The target is a phage-like protein from Desulfobacteraceae: MQEMKNVTIETMSDGAAIERANLELDRVLKNILDKNTNPTAAREVVLKIKLKPRNDRAAAEVTIQATSKLAPVMGHNTEVYIGTDISGQPECTEIFQADLFPEHNKLTPFRRESND

The starting design is an 83-residue minibinder: SDAELERAERIVRALKDRYGIEVTAEEDDDDEFTFTISISPNAANAGDDDDDDRIRRIARRLLRRALRVMSLMLRLVLRRLRR

Predicted structure:
Amino acid sequence: MQEMKNVTIETMSDGAAIERANLELDRVLKNILDKNTNPTAAREVVLKIKLKPRNDRAAAEVTIQATSKLAPVMGHNTEVYIGTDISGQPECTEIFQADLFPEHNKLTPFRRESND
Amino acid sequence: SDAELERAERIVRALKDRYGIEVTAEEDDDDEFTFTISISPNAANAGDDDDDDRIRRIARRLLRRALRVMSLMLRLVLRRLRR
């Protein structure tokens, strides 16, 4: 025979709501302390609780979901070029070698002056 | 009751004023209640390098207070469902 006890959001299901909320809070705190993220963006912990009562209203099914909204890592700007290799597969490249000396030859920046 | 609703509103206002925490509760027609806790970096930015443990303690205390407000709001919703 099972024992009944009073519960709150904090205590139901052996503290599952608290545990889930704390996991998301830890993610938020790490994101706030990450110097690579926007320092002023708001972060959120969202705790969603859904109650679906039975017809007699003497019991309800409870669903608890916790999520977080974080600030993204601040951008690092670079350039890559999109093309294909000789086998026809997509290829992503970046500039490795700088430009040429006074006798500029085909070491060869491909200067496509087209819009990207 | 109105007195419990007023108490919950005072707690939510104090959390915002004192700690920069916003707690919202939304009740919609789908029997779904969403509680959102927003932590402003202004409250967390009070710390320095060696304040990681302090920031964590403050945030956990704020979470517990927000959960108490949510629990009170849930009781009010449950009373309305039973009537």

The site has two main parts. A target strand offers its backbone for hydrogen bonding, and the binder's second strand pairs with it: binder F33, F35, I37 and I39 meet target I49, L47, V45 and R43, respectively. Alongside, the binder's second helix covers a largely nonpolar surface that includes target I18, A21, L25, L29 and L33 on a helix and I9 in a loop. Every gain, loss or tie described here, like every structure, is computed rather than measured. Each candidate is built on the best design so far, the template, and compared with it.

Can you tell me if S71->W compromises binding? No, predicted binding is intact. On the binder's second helix, S71 hydrogen-bonds to the backbone of target I9. Tryptophan gives up that bond and lies against target V7, T8 and I9, apparently an even trade. The template keeps serine.

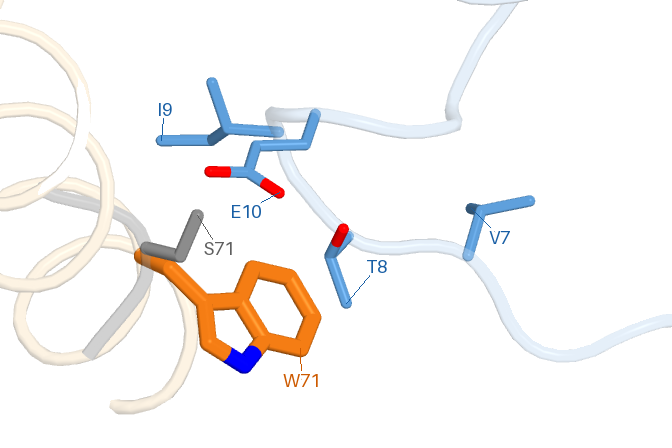
S71->W beside target V7, T8, I9 and E10, with the old side chain gray, the new one orange and target residues blue. These views use one predicted model apiece and draw its polar contacts as dashes; a bond that most other predictions lack is treated as absent in the text.

Does L74->M leave binding intact? Yes, it is essentially untouched in the prediction. Leucine, on the same helix, touches target I9 and L51. Flexible methionine also reaches target M12, while binder E32 loses contact with target K50. With no net gain, leucine stays.

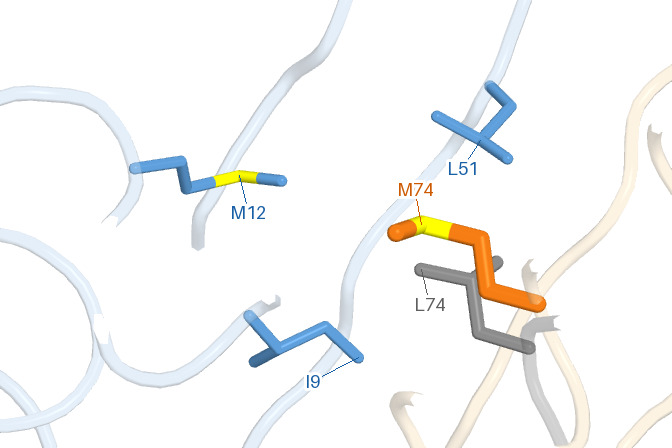
L74->M with target I9, M12 and L51.

Does S71->K sacrifice binding strength? No, computed strength is preserved. Lysine replaces the hydroxyl that bonds to target I9 with a long, charged chain, but its pose is too uncertain to tell us what it touches. The edit is not kept.

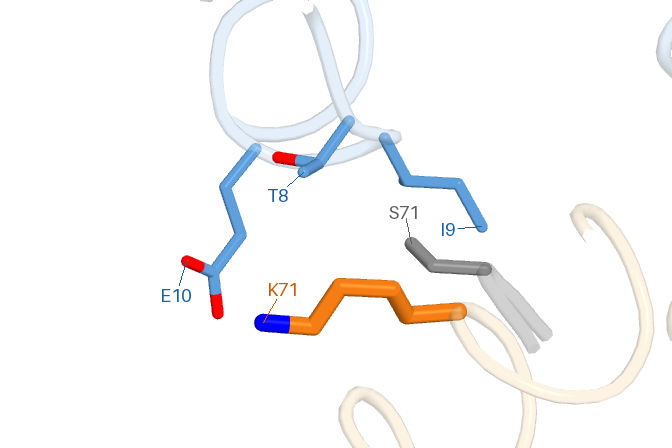
S71->K near target T8, I9 and E10.

Is the T36->R candidate a poorer binder than the template? No, it is predicted to be equivalent. On the pairing strand, threonine only grazes target E44, V45 and V46, whereas arginine rests on V46. Target L51 gains a backbone bond with binder D31 and contact with F33, but loses binder L74. These changes may cancel, and the template stands.

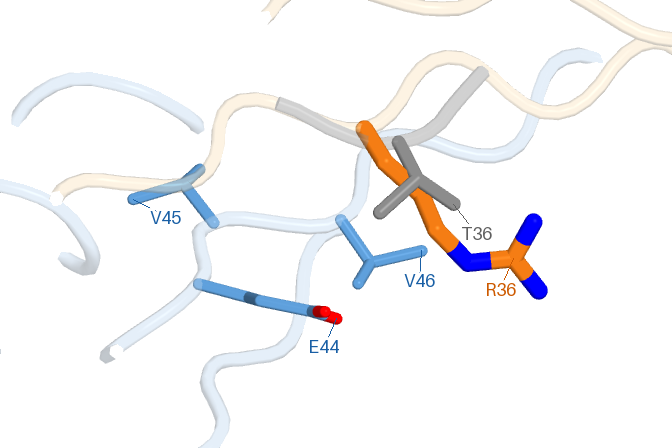
T36->R opposite target E44, V45 and V46.

What does D31->E do to the interaction with the target? Nothing notable; the modelled interaction holds. Aspartate, early in the pairing strand, hardly reaches target L51. Glutamate keeps the charge on a longer chain, but there is no reliable pose to interpret, and it is not adopted.

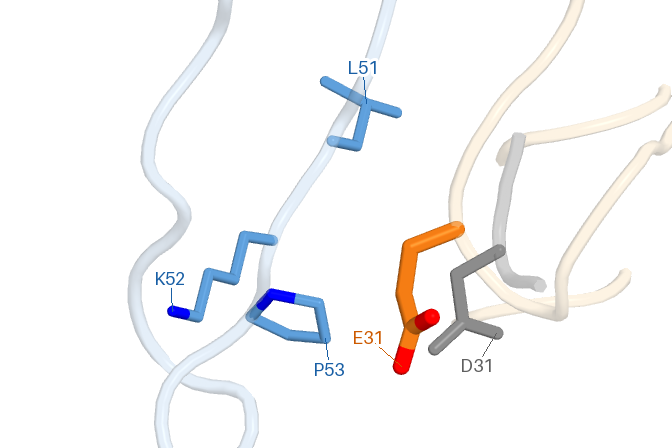
D31->E near target L51, K52 and P53.

Can you tell me if D31->G and D52->A together compromise binding? They don't; they are predicted to strengthen it. Binder position 31 still just brushes target L51, and position 52, on the second helix, still sits against target L33, so the contacts do not explain the gain. Removing a carboxylate beside a leucine could help, as could a more flexible strand, but neither edit is tested alone. Both enter the template.

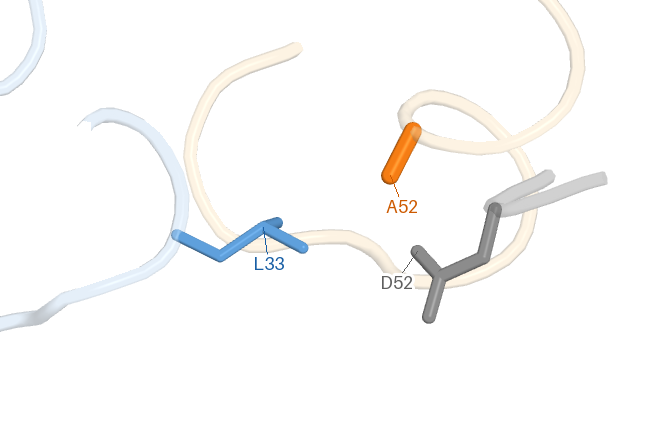
D52->A beside target L33.

Does R64->M leave binding intact? Yes, predicted binding hardly moves. Arginine on the second helix skims target E10 and I18, while methionine settles against I18. The nonpolar match is reasonable but brings no clear benefit, so arginine remains.

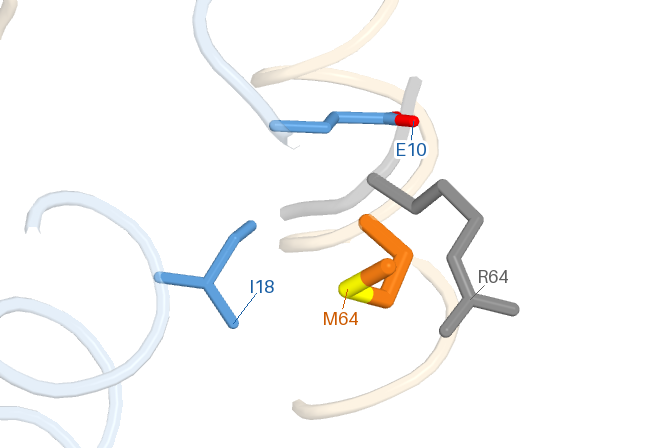
R64->M with target E10 and I18.

Does P41->V sacrifice binding strength? No, predicted strength improves greatly. At the end of the pairing strand, proline touches target I32 and T40. Valine contacts target V28 and I32 and forms a backbone hydrogen bond with target R43. The pose shifts, and the pairing slides by two residues: binder F33 now bonds to target L51 instead of I49 and touches P53, while binder E32 moves from target K50 to K52. Proline has no backbone NH to donate, so restoring one plausibly favors this new register, with valine fitting the nonpolar patch nearby. This candidate becomes the template.

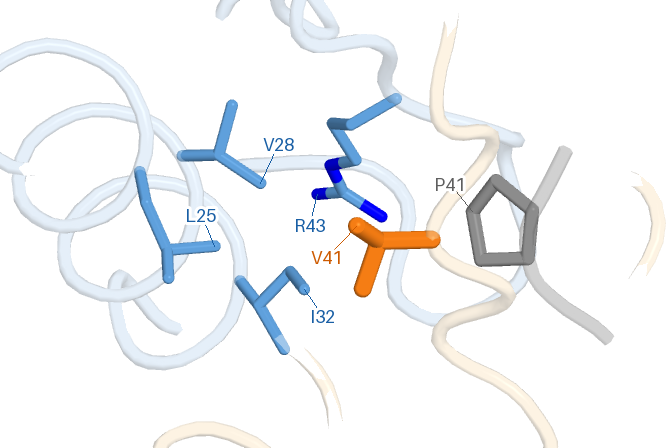
P41->V with target L25, V28, I32 and R43, the old binder laid onto the new pose.

Is the V41->Y candidate a poorer binder than the template? Yes, it is predicted to be poorer. Tyrosine keeps the backbone bond to target R43 and the contact with I32, but loses V28. New contacts elsewhere, including binder A43 with target P39, do not make up the difference. The backbone bond thus seems only part of the story, with a compact side chain fitting better than a large ring. Valine stays.

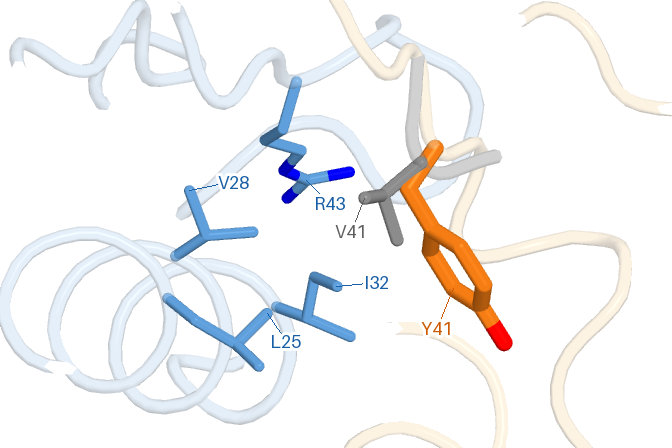
V41->Y with target L25, V28, I32 and R43.

What does I37->W do to the interaction with the target? It loosens the modelled interaction severely. In mid-strand, isoleucine both touches target L47 and bonds to its backbone. Tryptophan does the same and adds target V45, but binder T36, V41 and A43 lose their respective contacts with target K48, V28 and I32. Although other contacts form, the bulky ring probably disturbs how the strand sits. The template keeps isoleucine.

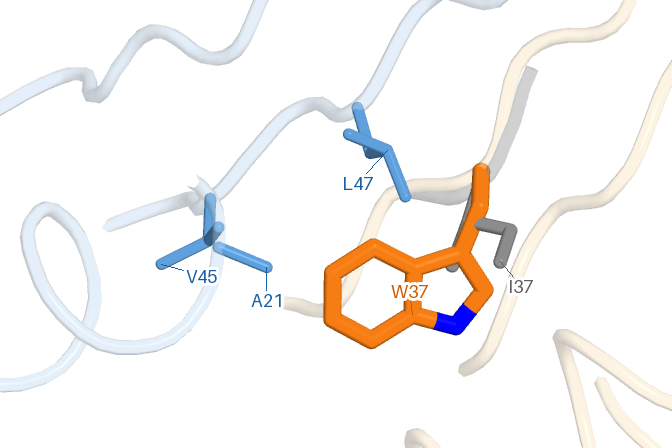
I37->W among target A21, V45 and L47.

Can you tell me if L81->E compromises binding? Yes, predicted binding is compromised. Near the end of the second helix, leucine leans on target P53 and R57, whereas glutamate finds no lasting partner. One might expect a salt bridge with that arginine, but nonpolar packing appears to be what counts here. Leucine is retained.

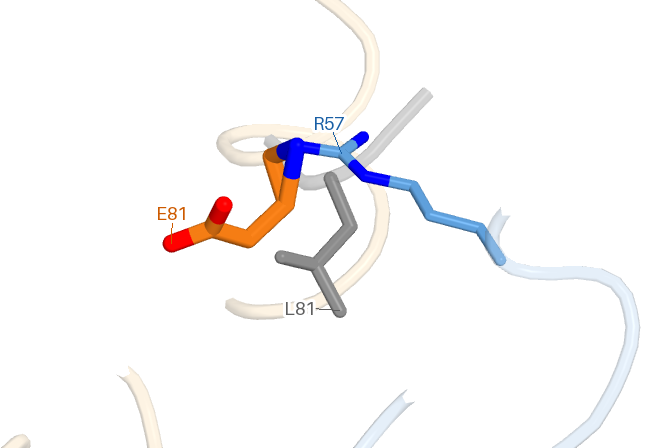
L81->E near target R57, the old binder laid onto the new pose.

Does A43->P leave binding intact? Yes, and it is predicted to improve it. In the loop after the pairing strand, alanine touches target I32; proline keeps that contact and adds target T40 and A41. Its ring offers more surface and may stiffen the loop, so a residue worth replacing at binder position 41 is useful just beyond the strand. The edit is carried forward.

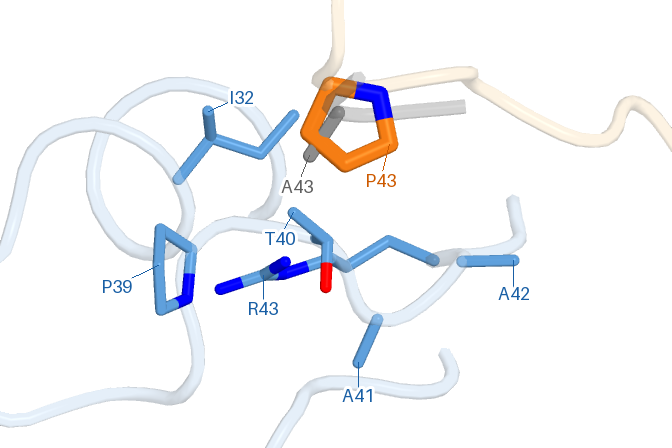
A43->P with target I32 and the stretch from P39 to R43.

Does L63->F sacrifice binding strength? Yes, computed strength falls. Leucine on the second helix meets target A21, and phenylalanine reaches target V45 as well. The added contact does not explain the loss, though the ring may be too large for the space between the target's helix and strand. The template is unchanged.

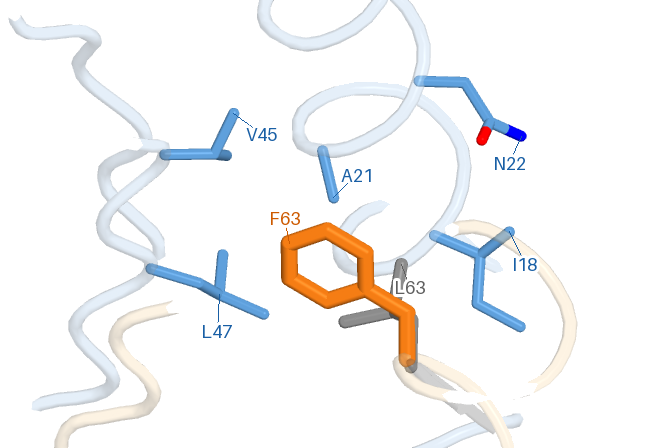
L63->F among target I18, A21, N22, V45 and L47.

Is the L74->F candidate a poorer binder than the template? No, it is predicted to be a better one. In the current pose, leucine touches only target I9. Phenylalanine spans target I9, M12 and L51, and binder E32 gains a salt bridge with target K52. Methionine reaches the same residues without benefit, which suggests that a rigid ring fills this patch better, although methionine is tested only before the pose shifts. F74 joins the template.

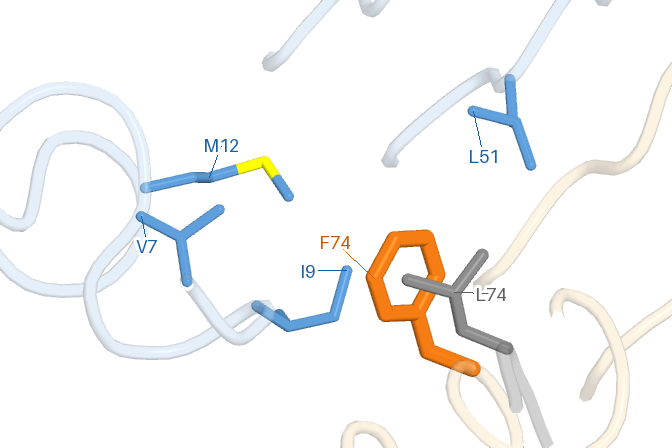
L74->F with target V7, I9, M12 and L51.

What do I37->M and S71->N together do to the interaction? Nothing notable; it holds in the prediction. Methionine preserves isoleucine's packing and backbone bond with target L47. Serine by now only skirts the target loop, while asparagine lies against T8 and I9 and bonds to the I9 backbone. Other contacts come and go, with binder S38 losing its hydrogen bond to target E44. The edits could each be neutral or could offset one another, and neither is kept.

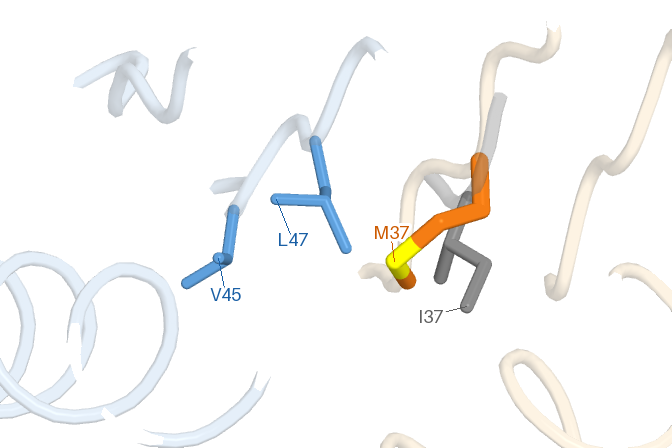
I37->M beside target V45 and L47.

Can you tell me if Y19->H compromises binding? No, binding is expected to remain intact. This position lies on the binder's first helix, where neither residue makes a stable contact with the target. The salt bridge from binder E32 to target K52 disappears at no evident cost. Tyrosine stays.

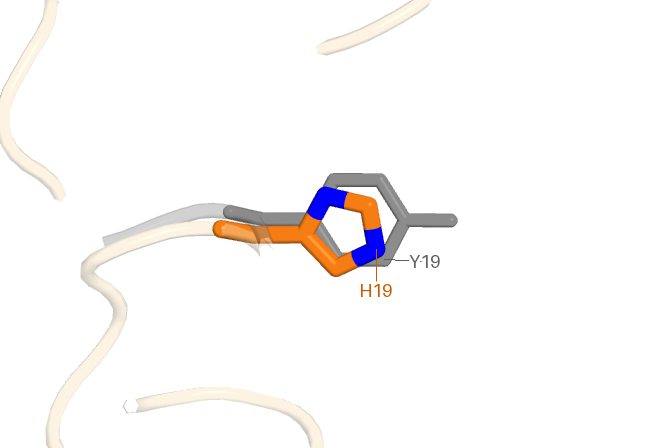
Y19->H, with no target residue close enough to be drawn.

Does L81->I leave binding intact? Yes, modelled binding is much the same. Leucine in this template touches target P53, and isoleucine touches both P53 and R57. Unlike glutamate, it preserves the nonpolar character this position seems to need, but the template keeps leucine.

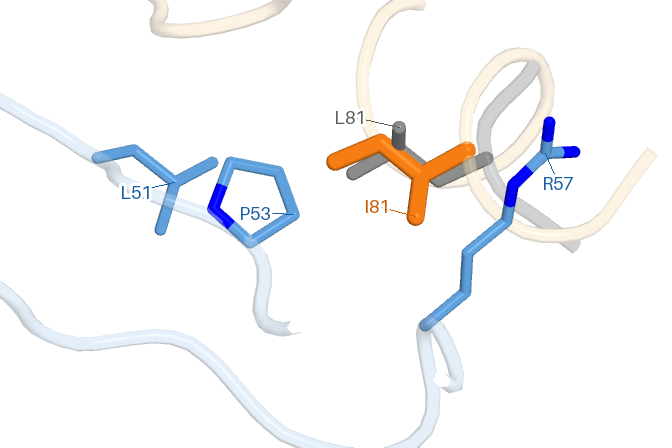
L81->I with target L51, P53 and R57.

Does N42->D sacrifice binding strength? No, predicted strength is preserved. This loop asparagine scarcely meets target A42, and aspartate has no consistent partner, which may be why the charge is tolerated. Binder P43 picks up target A41, while binder S38 loses its bond to target E44. The edit is left out.

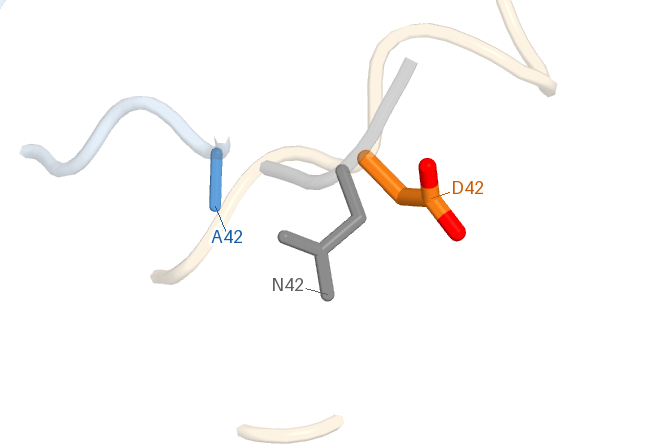
N42->D near target A42.

The best design overall carries D31->G, P41->V, A43->P, D52->A and L74->F. It is predicted to bind far better than the starting design, and its interface is modelled with confidence.

Its sequence is: SDAELERAERIVRALKDRYGIEVTAEEDDDGEFTFTISISVNPANAGDDDDADRIRRIARRLLRRALRVMSLMFRLVLRRLRR

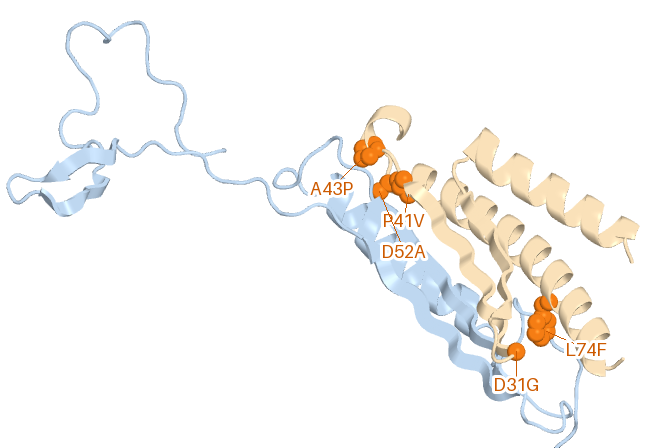
The whole final complex, with the target pale blue, the binder pale orange and the side chains that differ from the start as orange spheres.

So what does this target want from a binder? The predictions favor a strand paired with its own, in which binder F33, F35, I37, I39 and V41 bond to the backbones of target L51, I49, L47, V45 and R43. The largest gain comes from giving binder position 41 a backbone NH and a compact nonpolar side chain against target V28. Binder position 37 suits a medium-sized nonpolar residue, and position 43 suits a proline against target I32 and T40.

Along the second helix, the predictions favor nonpolar side chains sized to their surroundings: leucine at 63 against target A21, phenylalanine at 74 against target I9, M12 and L51, and leucine or isoleucine at 81 against target P53. Alanine at 52 and glycine at 31 are supported only as a pair. Binder I55, A59, L67 and M70 complete the packing, and binder R56 forms a salt bridge with target D26, though no candidate tests these positions.

The edits tried at binder positions 19, 36, 42, 64 and 71 bring no clear predicted gain, even where they add contacts. What the predictions disfavor is excess bulk, as with tryptophan at 37, tyrosine at 41 or phenylalanine at 63, along with glutamate at 81 and a proline at 41, where the backbone could otherwise pair with the target.